A tryptophan, the bulkiest of amino acids, sits in a loop at the site considered here, on a DUF1993 domain-containing protein from Xylariales. The binder was a nanobody, numbered sequentially along its chain, and a script chose its substitutions. All structures and effects on binding were computed, not measured.

Target sequence: MTTLYDLTIPFLTNALKAEQHILAQAEAFAAEKSIPITELLEARLAPDMWPLSQQIVITALHSAMTVAKLTGVAPPQINFGPAPLEDCKKYLAETLELLASVTPESVNGKEAQVVGAMMGPGAEAQMKALDYVEGYLKPNVFFHITTLYDILRSKGAPLGKKDFLSTFVRIQG

Starting nanobody: QVQLQESGGGLVQAGGSLRLSCAVSGIAISYYNMYWYRQAPGKQRELVAIITYSGSIKYADSAKGRFTISRDNTKNTVYLQMDNLKPEDTAVYYCNAGTEELSYWGQGTQVTVSS

Folding the sequences together gives this model.
């Protein structure tokens, strides 16, 4: 039987590992083309959308806040301000360590527990934890990973769909 | 530690003007959507104005044409210029910095418009 843990923690782990891989590809691309990495980190698809660096930071933040909501473990300090390459890497690594520390026992059985999701200032929607994971968390994480992938593609980075999918695909062997 | 400190409120005659300031420490406001809200006694807190991290601006209908939101990223400060004030504008005004997962509120500053 698929559990809340199975739907949440491996998903977030795979998503952040995909971002680590994509960020490593961005570094290699920048080096090859003699582009300052800051130029890629500050790139955005539209003036009113977050730049590459913040697409990474927000997925780490969603992941850490989800662990806090499900387990009560305080999230690490994630600064949503300026995020140079070192901070992007640090937030991904720290959040992956947090995810690795989560046990099935700390999450399973909470599918119907009510959690809050920020819908705006002073406004928090209440939903079952399963509904939060499937209808709020996953759509947000996929939105931001796709956005960071597309920012890099728009700059000419040689990413393919496999760079996005590789951490998610489970092959029976 | 994140802090938002509003100032510039007070008592003003109808038709007058006030300029509210929100000084922010602990975060860089250029990465946040910045909001002004207000709450009159016995009323729900209501949105007044938004300036997004990219600089797009939106006003509530009650504020359009009279209020101007702005920011100075180098001073890490957001402003609300309020002109042609009416008694109906009497409220505590709150600054907010927000993202999808984070929301920080100031303590508020009282604005009282006498007739």

The first variant carried Y32->E in CDR1. The starting nanobody could not be placed reliably on the target, so the tyrosine had no assignable partners. The substitution was predicted to be deleterious. Placement stayed uncertain, leaving no contacts to explain the result.

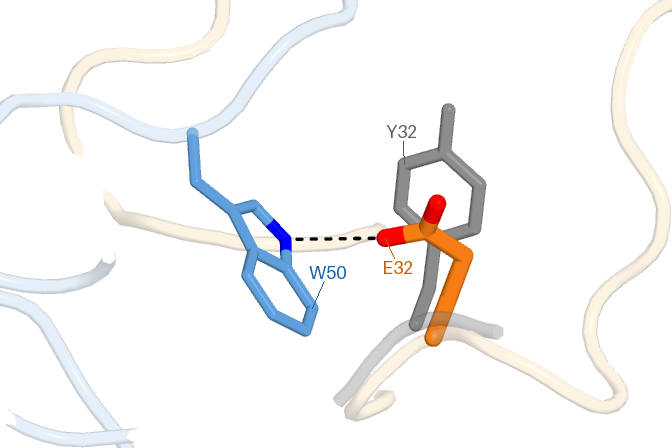
Y32->E near target W50, with the old binder laid onto the new pose, the old side chain gray, the new one orange and target residues blue. Dashes in these pictures mark polar contacts in a single prediction; the text counts only contacts that most of the models share.

E101->R reversed a charge in CDR3, where the glutamate's partners were likewise unknown. This variant underperformed the starting design in silico. It had no dependable pose, so no particular charge pairing could be blamed.

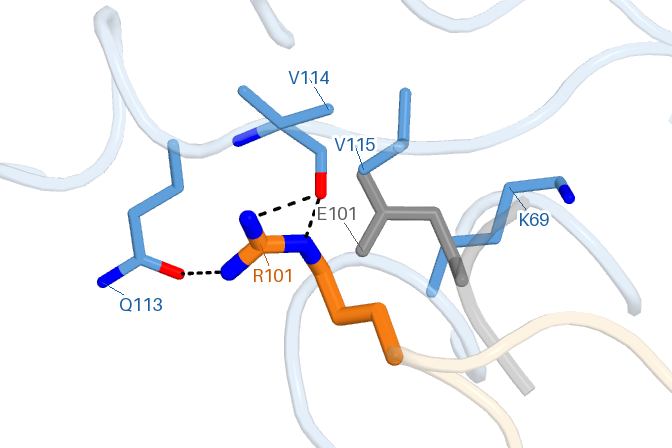
E101->R near target K69, Q113, V114 and V115, with the old binder laid onto the new pose.

Y35->H + S103->D changed a CDR1 tyrosine and a CDR3 serine, neither with established contacts. The pair was predicted to weaken binding. The pose remained unresolved, and the effects of the smaller ring and the added charge could not be separated.

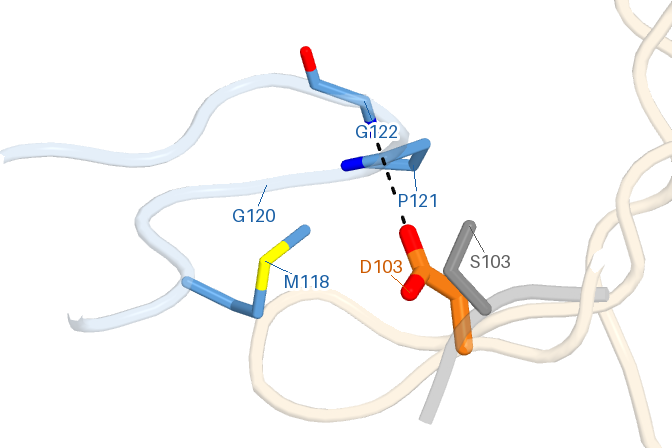
S103->D beside target M118, G120, P121 and G122.

Y32->E + L102->I combined the earlier CDR1 substitution with a change of branching in CDR3, again at residues without known partners. The modelled interface deteriorated relative to the start. No reliable placement emerged, and since Y32->E had been unfavorable alone, the isoleucine was not necessarily at fault.

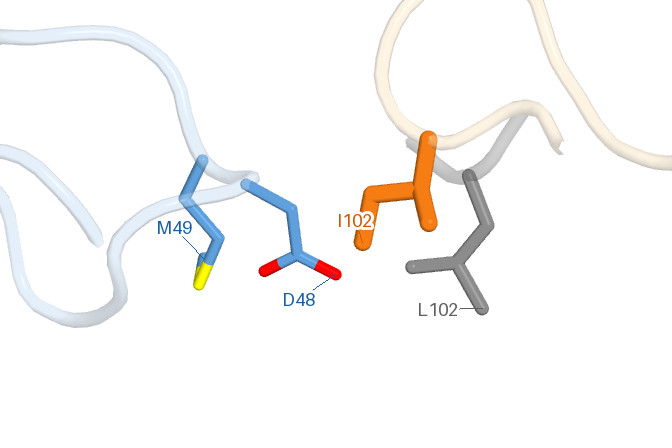
L102->I near target D48 and M49, with the old binder laid onto the new pose.

Y32->K gave the same unplaced tyrosine's position a positive charge. This nanobody was predicted to bind more weakly than the start. Its pose was also uncertain, but losses with both charges suggested that the tyrosine itself was useful.

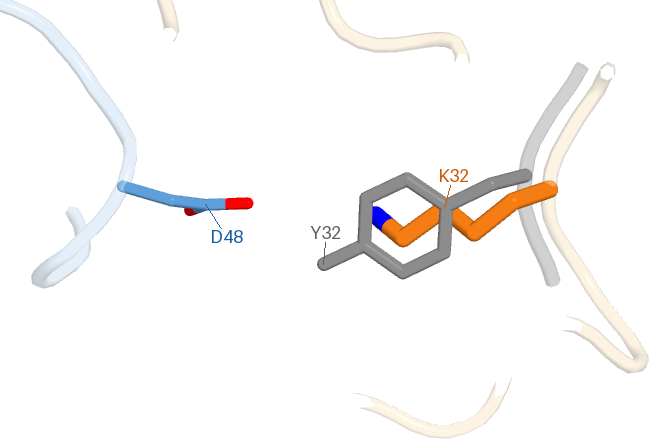
Y32->K near target D48, with the old binder laid onto the new pose.

E100->F put an aromatic ring in place of a CDR3 glutamate with undefined contacts. The substitution was predicted to be neutral. The complex remained unsettled, and the starting sequence was still the best design so far.

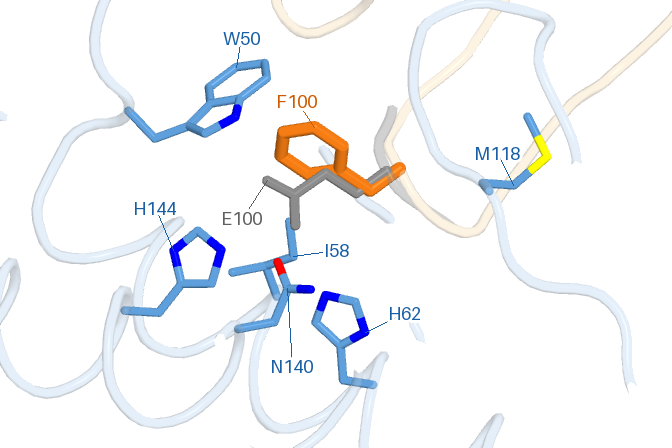
E100->F among target W50, I58, H62, M118, N140 and H144.

Y53->Q + T99->V altered CDR2 and CDR3 at residues whose partners were also undetermined. The modelled interface improved, and both substitutions were carried forward. A credible pose appeared, in which binder Q53 lay against target W50 and hydrogen-bonded to it, while binder V99 rested on target W50 and F80. Replacing threonine's hydroxyl with a methyl plausibly suited those rings, although this variant could not apportion the credit.

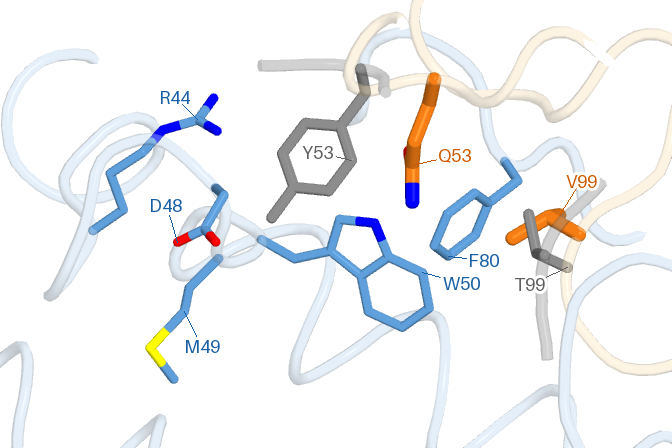
Y53->Q + T99->V with target R44, D48, M49, W50 and F80.

I50->W enlarged a binder CDR2 residue that leaned on target P121. It underperformed the best design so far in silico. The pose became unreliable again, perhaps because the indole was too bulky for the space beside the proline.

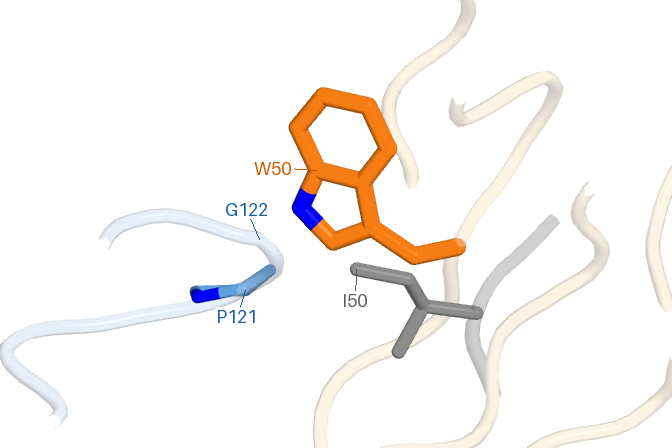
Binder I50->W beside target P121 and G122.

G26->S added a side chain to a CDR1 glycine that only grazed target N79. Predicted binding was essentially unchanged, and glycine was kept. The serine made a backbone hydrogen bond to N79, which apparently offered little net benefit.

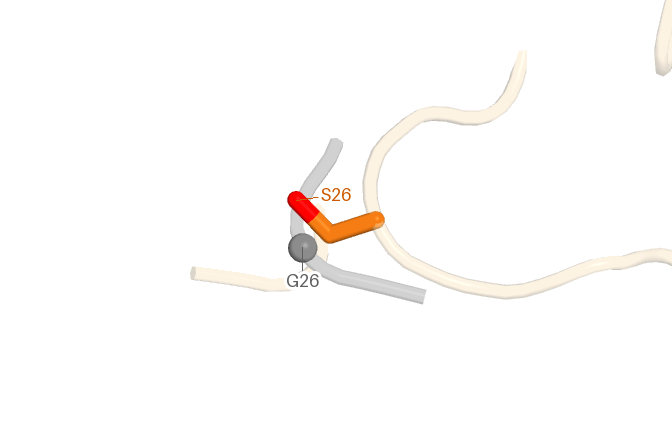
G26->S, with no target residue close enough to be drawn.

A28->I, also in CDR1, replaced an alanine in contact with target P82. The effect was computed to be neutral, so alanine stayed. Isoleucine touched the same proline, while binder N33 lost contact with target P121. The extra bulk seemed to find nothing new to cover.

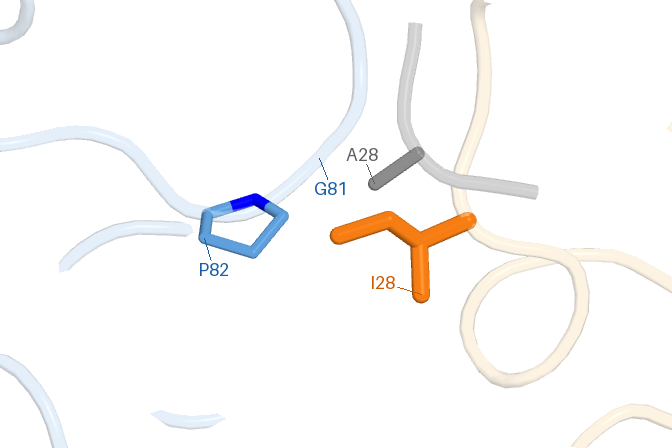
A28->I beside target G81 and P82.

S54->L changed a CDR2 serine that had no consistent target partner. The substitution was predicted to strengthen binding and was retained. Leucine settled against target D48, probably because its longer side chain could reach that loop. Elsewhere, binder E100 gained contact with target L61, and binder V99 left target W50.

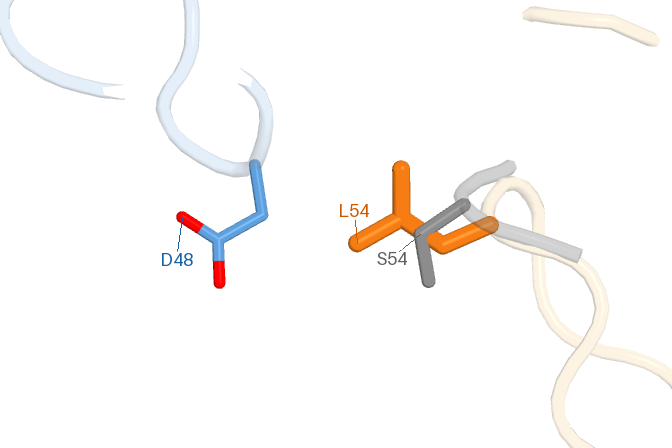
S54->L beside target D48.

Q53->R replaced the neighboring glutamine, which at this stage simply lay against target W50. The variant was predicted to bind much more tightly and became the best design so far. Arginine kept the W50 contact and hydrogen-bonded to the backbone of target D48. Its flat, cationic tip suits both aromatic rings and backbone carbonyls, which may have outweighed repulsion from nearby target R44.

Wider rearrangements may also have contributed. Binder I27 and Y32 engaged target N79, by packing and hydrogen bonding respectively, and binder V99 returned to target W50. Meanwhile, binder Y35, I50 and E100 lost their respective contacts with target G122, P121 and L61.

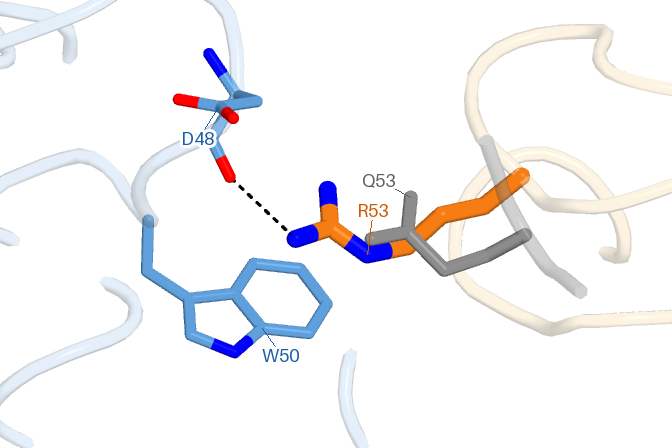
Q53->R with target D48 and W50.

V99->T restored the original CDR3 residue where valine touched target W50 and F80. The modelled interface deteriorated sharply. Threonine kept W50 but lost F80, and the pose shifted. Binder I27 and Y32 lost their links to target N79, and Y32 its hydrogen bond to the target F80 backbone. New hydrogen bonds from binder E101 to target H62 and H144, and contact between binder L102 and target I58, did not compensate. Because valine and threonine are similar in shape, the likely cause was a polar hydroxyl in a nonpolar setting.

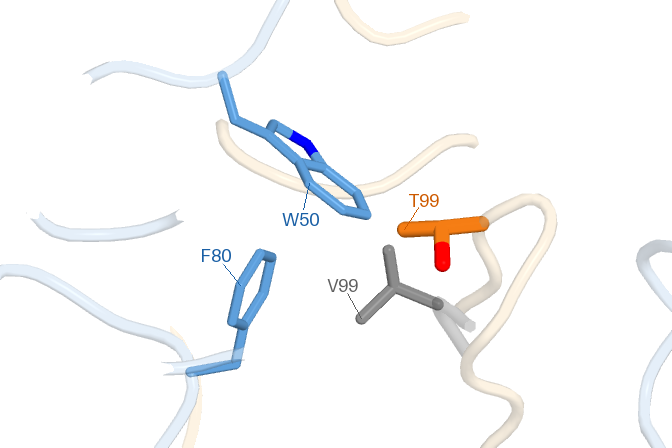
V99->T with target W50 and F80.

Y104->I removed a CDR3 tyrosine that hydrogen-bonded to target Q77 and N79. It was predicted to be deleterious. Isoleucine made no lasting contact, presumably because it lacked the reach and hydroxyl to meet those amides. The links from binder Y32 to target N79 and from binder V99 to target W50 also disappeared. Binder I50 and T52 reached target P121, binder E100 bonded to target H62, and binder R53 was no longer close to target R44, but these changes were evidently insufficient.

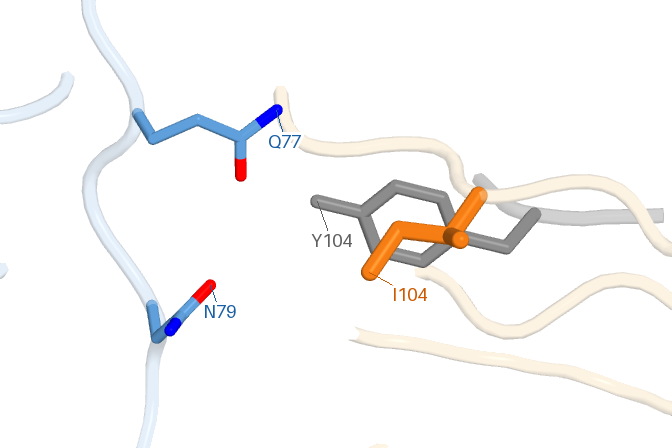
Y104->I with target Q77 and N79.

Y31->S shrank a CDR1 tyrosine nestled among target W50, Q54, F80, G81 and P82. Binding was predicted to weaken greatly. Serine hydrogen-bonded to Q54 and still touched F80, but probably could not replace the ring's broad packing surface. Binder I27 and Y32 also lost target N79, and binder E100 lost target F80.

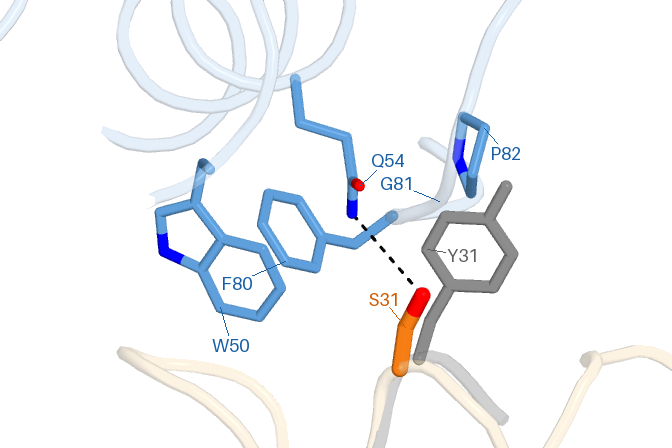
Y31->S among target W50, Q54, F80, G81 and P82.

The best design overall carried Y53->R + S54->L + T99->V. It far outperformed the start in silico, although its interface was predicted with only moderate confidence.

Final nanobody: QVQLQESGGGLVQAGGSLRLSCAVSGIAISYYNMYWYRQAPGKQRELVAIITRLGSIKYADSAKGRFTISRDNTKNTVYLQMDNLKPEDTAVYYCNAGVEELSYWGQGTQVTVSS

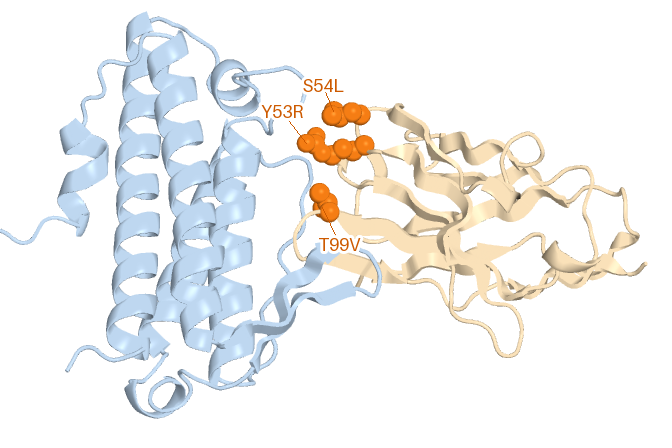
The whole final complex, with the target pale blue, the binder pale orange and side chains that differ from the start as orange spheres.

Against this target, the predictions favored a binder that covered target W50 and F80 with a large aromatic at position 31 and a small nonpolar side chain at 99. In CDR2, they favored arginine at 53, joining target W50 to the D48 backbone, and leucine at 54 against D48. Tyrosines at binder 32 and 104 supplied hydrogen bonds to the target loop spanning Q77 to F80. Glutamate at binder 101 formed a salt bridge with target K69 and hydrogen bonds to target Y136 and the M118 backbone, a possible reason why arginine fared worse there.

The predictions argued most strongly against serine at binder 31 and threonine at 99. They also disfavored either charge tested at 32, tryptophan at 50, charge reversal at 101 and isoleucine at 104, and they did not reward new hydrogen bonds gained at the expense of packing on the target's aromatic rings.